# Tuning a minibinder against a nucleoside diphosphate kinase

A tryptophan on a helix of the target, nucleoside diphosphate kinase from Strongyloidea, lay among the side chains of a 92-residue helical minibinder. Every structure here was computed, and every statement about binding is a prediction from a modelled interface, not a measurement.

Target: MPSVDRNREKFLLRSKTMVKATKRTQRLWLQNLNVRLNGMWSLMILKPDIVAHPMLLKATLRELLDAGIAIAGAAKVQLTREKAQQLYETHRDKFFFYRLVRHVTSGPIVAMRVQGDVRRILGSSRLYPLPVDGGFSTIRQRCALSDVRNVAHASDSEAAERELALFEPLPPSQALLDELLRN

Starting binder: QDYYTDAEVEQAKDLLLDPNKEALEMLELDDEELEDFSPAMKKFLKKFGKLYKKFQKDFKKAKSNNEKMRAIFKFEREITRLARQALKEEEQ

The predicted pose of the binder on its target:
Amino acid sequence: MPSVDRNREKFLLRSKTMVKATKRTQRLWLQNLNVRLNGMWSLMILKPDIVAHPMLLKATLRELLDAGIAIAGAAKVQLTREKAQQLYETHRDKFFFYRLVRHVTSGPIVAMRVQGDVRRILGSSRLYPLPVDGGFSTIRQRCALSDVRNVAHASDSEAAERELALFEPLPPSQALLDELLRN
Amino acid sequence: QDYYTDAEVEQAKDLLLDPNKEALEMLELDDEELEDFSPAMKKFLKKFGKLYKKFQKDFKKAKSNNEKMRAIFKFEREITRLARQALKEEEQ
């Protein structure tokens, strides 16, 4: 009885911060909650032309990890045409849609559950125009072959929830990363 | 077939719920206690309660650790989006 009562009493104990709610405290609490949730997770897919080349795949993964991107889940998979169309649904009316679907289904991809500013590190999905400073600071600027064969897909914030759901759950990434980064 | 052990599922669940304990306690507040909460915060709590109830149902119904983890990941995304929306509304 004492241990059960103590545990129930502890479990039901209210925080004093919850009782003293003010507009400022509520805003700070929401800000803190966003930080404690450790940001947003999103989907990243390494495209078949990268996955087919072990040295490029390894280099891309190392660059993501060195940049501080968290990769919590990862799997090497073959997309069906249907799933690829679902992934790129927002591009369905674009003239390049079927080329994009054809490319991502042309071979295995690596799907990843990631956290961090992946889109900044990956760079623009378009090859041109080149940055004014002449930089090759992003992965795409160094490695992309075309607007379709551009290394990877990375969810934007509006699409992250829907796109992640298409691939949930992914296995813990460590086994695949150990395999792909082995030397 | 399952990617996660029972222990990993419980650890993930605990990590998810820890930052949300205050929100769970706020769901127990009556109308008088909520009087000073902003409209954005009241809206957040109402939606959070619905999402939490759905998560509990999905987690209990899950027949595998993969399904449990799917429920955890879904709830995590939903509350993250909800918290961002509430913060944006507070700033306006």

That tryptophan, W29, touched binder helices 1 and 3, while helix 4 ran past target L30, L33, L37 and W41. At each step a script mutated the parent, meaning the best binder so far.

## Helices 1 and 4 along the target's W29–W41 stretch

In step 1, the D18E and R70Y variant was predicted to bind more weakly than the parent and was dropped. Binder D18 had formed a salt bridge with target R36, and binder R70 a hydrogen bond to the backbone of target E168. The variant could not be placed reliably, so neither mutation could be singled out.

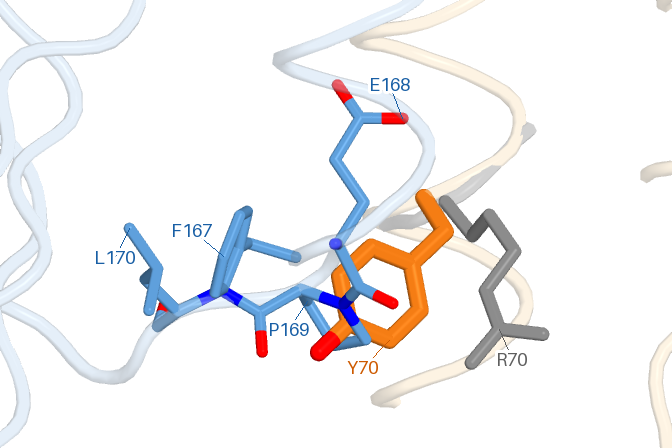
R70Y laid onto the parent's pose near target E168 and P169, with the old side chain gray, the new one orange and target residues blue. These views use one predicted model apiece and draw its polar contacts as dashes; the discussion ignores those that don't recur across predictions.

Once P19I, E28K and F73I were made in step 2, the modelled interaction was strengthened, and this variant became the parent. Binder P19 had touched only target R36, whereas isoleucine also reached L37 and M40, plausible partners for a branched hydrocarbon. The pose shifted, and binder position 73 left target R113, E168 and P169 for W41 and A72. Binder position 28 had no lasting contact either way.

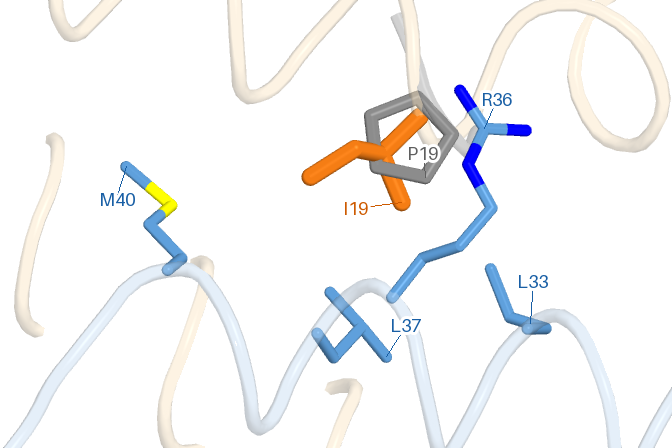
P19I beside target R36, L37 and M40, with the old binder laid onto the new pose.

The E22K, M41Q and R70Y variant of step 3 was expected to lose much affinity and was discarded. Binder E22 had hydrogen-bonded to target W29, binder M41 had rested against target Q26, W29 and L30, and binder R70 had bonded to target Q174. No dependable pose emerged. Reversing a charge and adding polarity around the tryptophan may both have hurt.

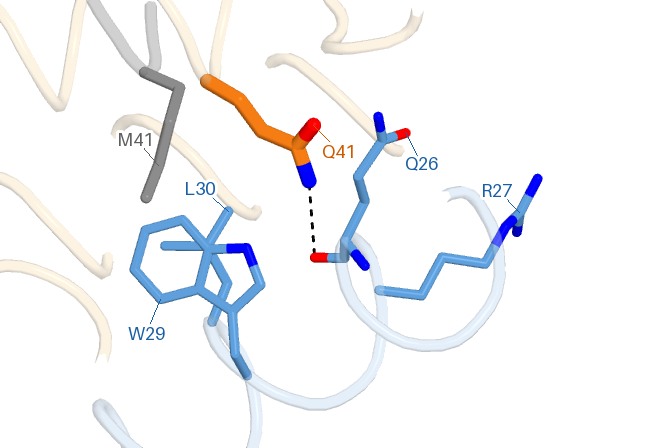
M41Q beside target Q26, W29 and L30.

Step 4 combined I73F and R84E, giving far stronger predicted binding and a new parent. The restored phenylalanine stayed at target W41 and A72 and extended to A70 and I71, suggesting that in the shifted pose a ring filled this nonpolar patch better. Binder position 84 gave up a hydrogen bond to target N38 and a salt bridge with E161, and now only grazed N34 and N38. Either mutation could have contributed.

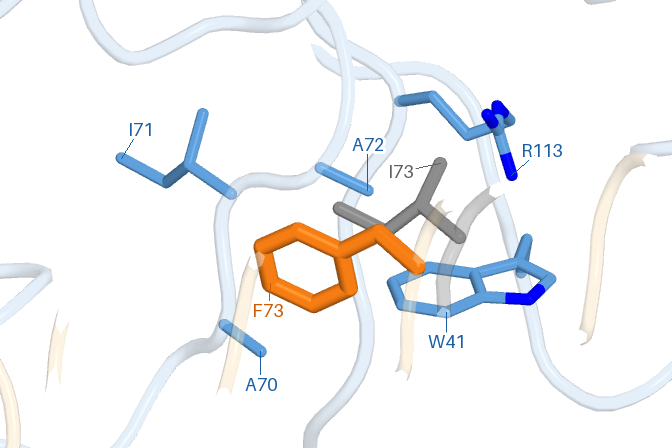
I73F among target W41, A70, I71 and A72.

## The end of helix 4 and the surroundings of target W29

With R77F and E90L in step 5, the computed interaction was severely undermined, and the parent stayed. Binder position 77 traded a hydrogen bond to the backbone of target L170 for packing against A70 and Q115. Binder L90 settled against target K23, Q26 and R27, which glutamate had only brushed. However, the pose shifted and pulled binder Y3 off target L65, L177 and D178, perhaps outweighing the local gains.

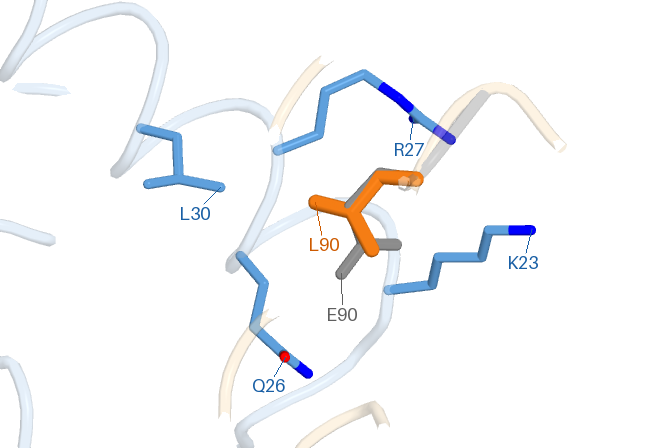
E90L near target K23, Q26 and R27, with the old binder laid onto the new pose.

In step 6, the E8Q and L29E variant was predicted to keep about the parent's affinity and was not adopted. Binder Q8 gained a hydrogen bond to the backbone of target G68, and the previously unengaged binder position 29 formed a salt bridge with target K16. Such polar pairs often barely repay the cost of shedding water, which may have applied here.

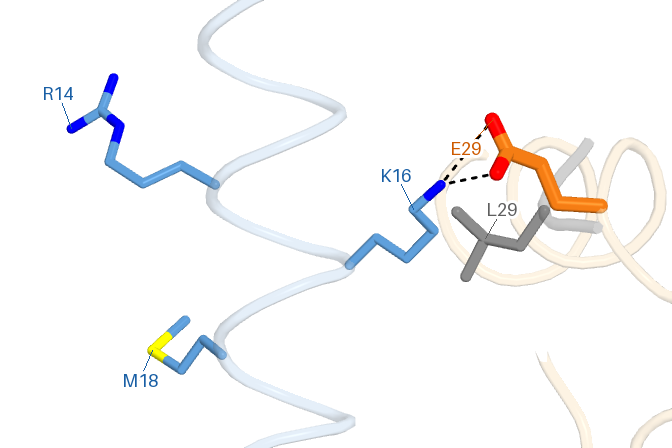
L29E near target R14, K16 and M18.

The E22R and A23M variant of step 7 was expected to bind far more weakly and was set aside. Both original residues had lain against target W29, and the variant had no trustworthy placement. Arginine cannot accept the indole's hydrogen bond as glutamate can, and methionine may have crowded a space that suited alanine.

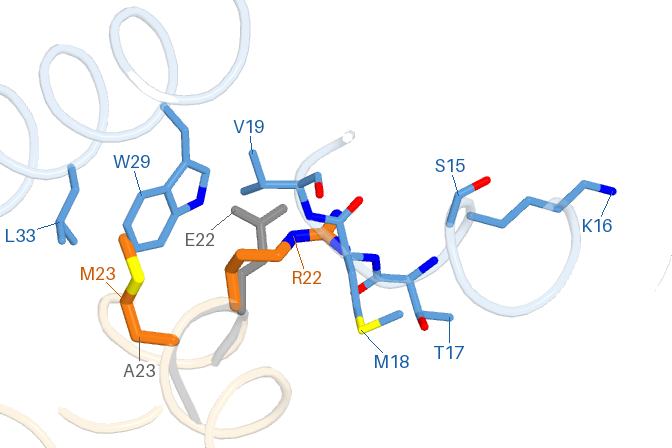
E22R and A23M laid onto the parent's pose near target S15, W29 and L33.

## The N-terminal loop and the patch around target M40 and W41

Once Q1M, Y4H and F73H were made in step 8, the modelled interaction was greatly weakened, so none was kept. Binder position 1 remained unengaged, while binder H4 preserved the hydrogen bond to the backbone of target I71 but lost L65. Binder H73 left the target's W41 patch to bond with R113. The smaller, more polar rings probably covered these hydrophobic surfaces less well.

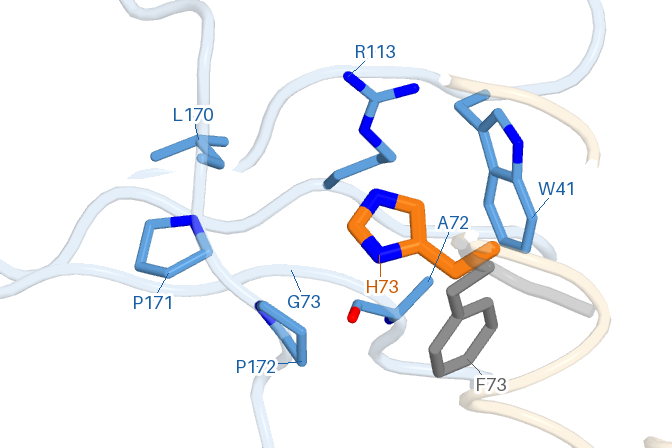
F73H near target W41, A72 and R113.

The L15H and E90M variant of step 9 was predicted to lose affinity and was dropped. Binder L15 had leaned on target M40, but histidine found no stable partner. Binder M90 engaged target K23, Q26, R27 and L30 more closely than glutamate had. As with leucine there, the pose shifted and binder Y3 lost target L65, L177 and D178, although neither mutation at position 90 was tested alone.

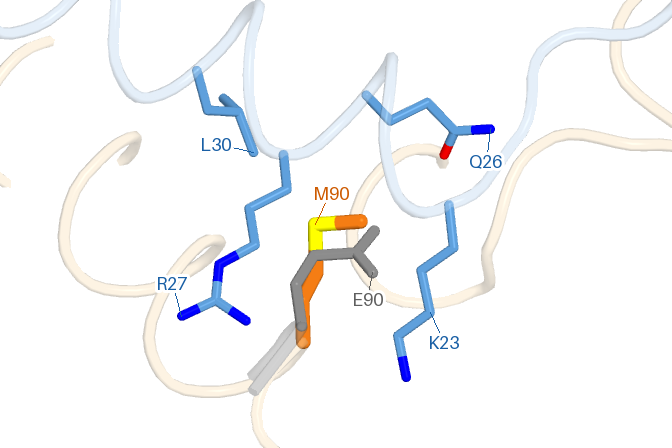
E90M near target K23, Q26, R27 and L30, with the old binder laid onto the new pose.

## Helices 3 and 1 against target W29

Step 10 introduced M41F and R70Q, and this variant, expected to bind more strongly, became the parent. Binder F41 kept methionine's partners, target Q26, W29 and L30, possibly offering them a broader, more rigid surface. Binder Q70 packed against and hydrogen-bonded to target Q174, which arginine had only skimmed. The benefit could not be divided between them.

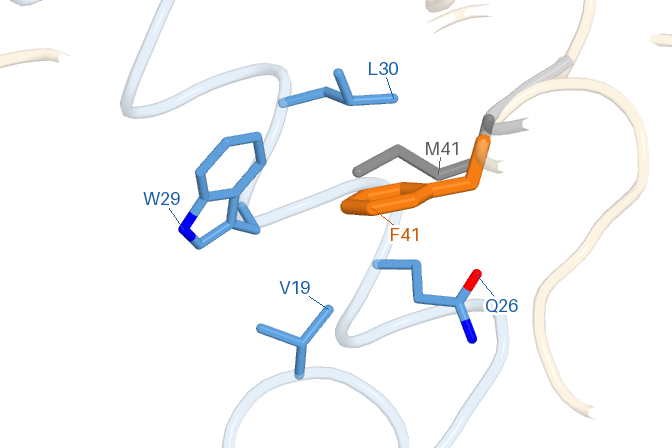
M41F against target Q26, W29 and L30.

After Q11K and A23P in step 11, the computed interaction was badly undermined, and both were discarded. Binder position 11 had no steady partner before or after, and binder P23 touched target W29 just as alanine had. The contacts did not explain the loss, but proline lacks a backbone amide hydrogen and may have destabilized helix 1.

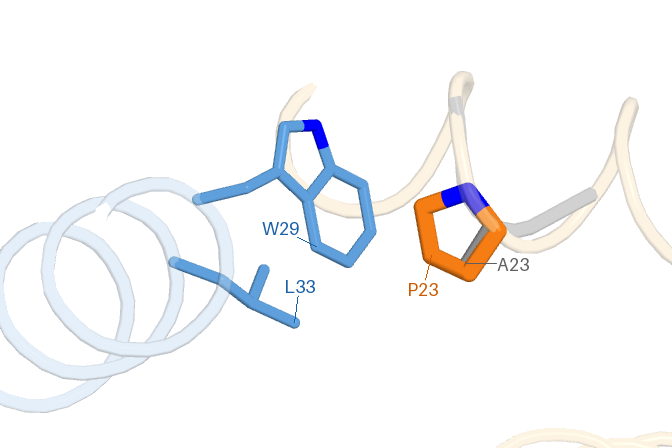
A23P beside target W29 and L33.

## The start of helix 1 at target G68

In step 12, the E8T and F75L variant was predicted to gain affinity and was carried forward. Binder E8 had hardly reached target L65 and G68, whereas the compact threonine sat against G68, whose lack of a side chain allows a close approach. Binder position 75 made no persistent target contact, but it might have altered the binder's own packing. Elsewhere, binder L15 gained target Q115 and binder E76 regained target M40.

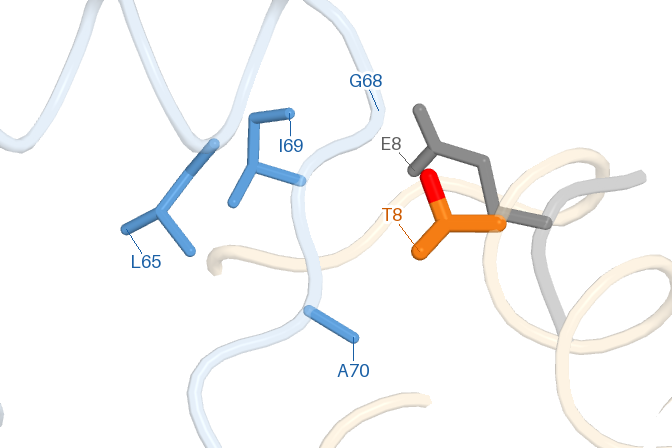
E8T near target L65, G68 and A70.

The T8F and L15I variant of step 13 showed far weaker modelled binding and was rejected. Binder position 8 moved from target G68 to A70 and Q115, while binder position 15 lost target M40 and Q115 and only grazed R36 and L37. The pose shifted, also separating binder L16 from target M40. The bulky ring may have displaced helix 1, or isoleucine's branching may have fitted poorly.

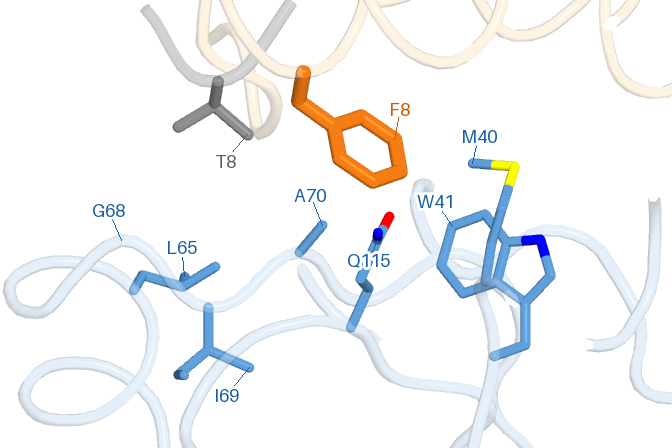
T8F near target G68, A70 and Q115.

## The stretch around helix 2 and the face of helix 4

Once L29E and E33D were made in step 14, the predicted interaction was sharply weakened, and the parent stayed. Binder E29 merely brushed target M18, and binder position 33 had no regular contact in either form. Farther away, binder L16 lost target M40 and binder I19 lost target R36. The local contacts did not explain so large a drop, especially as L29E had been tolerated alongside E8Q in an earlier parent.

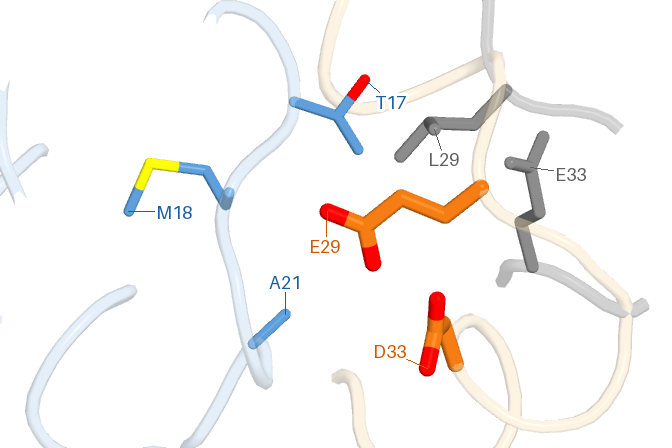
E33D and L29E near target T17, M18 and A21, with the old binder laid onto the new pose.

The E76D and A83S variant of step 15 was expected to roughly keep the parent's affinity and was not retained. Binder E76 had touched target M40 and W41 and formed a salt bridge with R113. The shorter aspartate kept only W41, now with a hydrogen bond. Binder position 83 exchanged a faint contact with target L33 for a hydrogen bond to N34, so gains and losses may have cancelled.

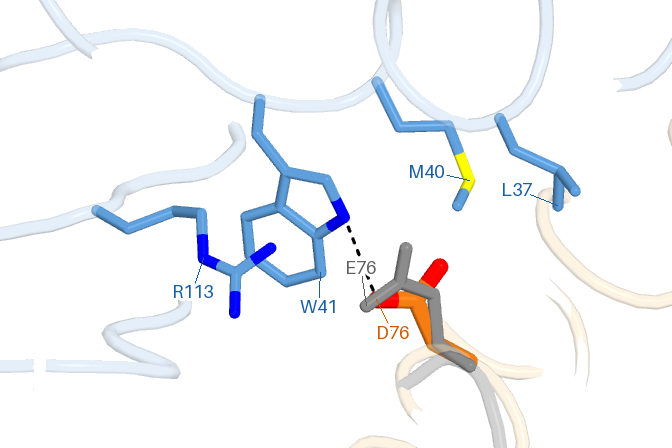
E76D near target M40, W41 and R113.

In step 16, L16F and D36S gave computed binding on par with the parent, which remained in place. Binder position 16 lost its contact with target M40, while binder position 36 went from grazing target Q26 to resting on V19. A new salt bridge between binder E33 and target K16 perhaps offset the one lost between binder E76 and target R113.

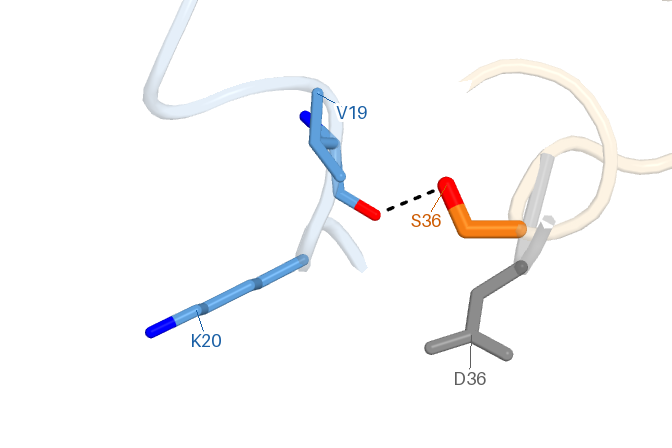
D36S beside target V19 and K20.

## The whole interface

The best design was the one from step 12, predicted to bind far more strongly than the start, with a confidently modelled interface. It carried E8T, P19I, E28K, M41F, R70Q, F75L and R84E.

Final binder: QDYYTDATVEQAKDLLLDINKEALEMLKLDDEELEDFSPAFKKFLKKFGKLYKKFQKDFKKAKSNNEKMQAIFKLEREITRLAEQALKEEEQ

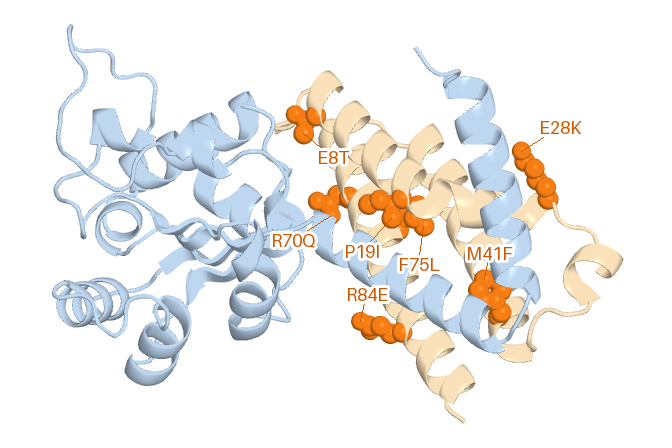
The final complex, with the target pale blue, the binder pale orange and side chains that differ from the start as orange spheres.

Because mutations came in groups, the preferences at single positions remained inferences. Around target W29 and L30, the predictions favored a largely hydrophobic cradle: aromatic rings at binder positions 41 and 44, methionine at 26, a small alanine at 23, and glutamate at 22 to accept a hydrogen bond. Over target L37 and M40 they favored aliphatic side chains, namely binder L15, L16, I19 and I79.

In the final pose, the target's W41 and A70–A72 patch was best served by phenylalanine at binder position 73, with binder Y3 and Y4 extending the cover to target L65 and L177. The favored polar residues were a compact binder T8 against target G68, binder Q70 bonded to target Q174, and an acid at binder position 76 beside target W41.

The predictions disfavored variants with positive charge at binder position 22, proline or bulk at 23, a large ring at 8, or more polar replacements at 4, 15, 41 and 73. They also disfavored extra packing at the tip of helix 4 when it came with a shift that dislodged the binder's N-terminal loop.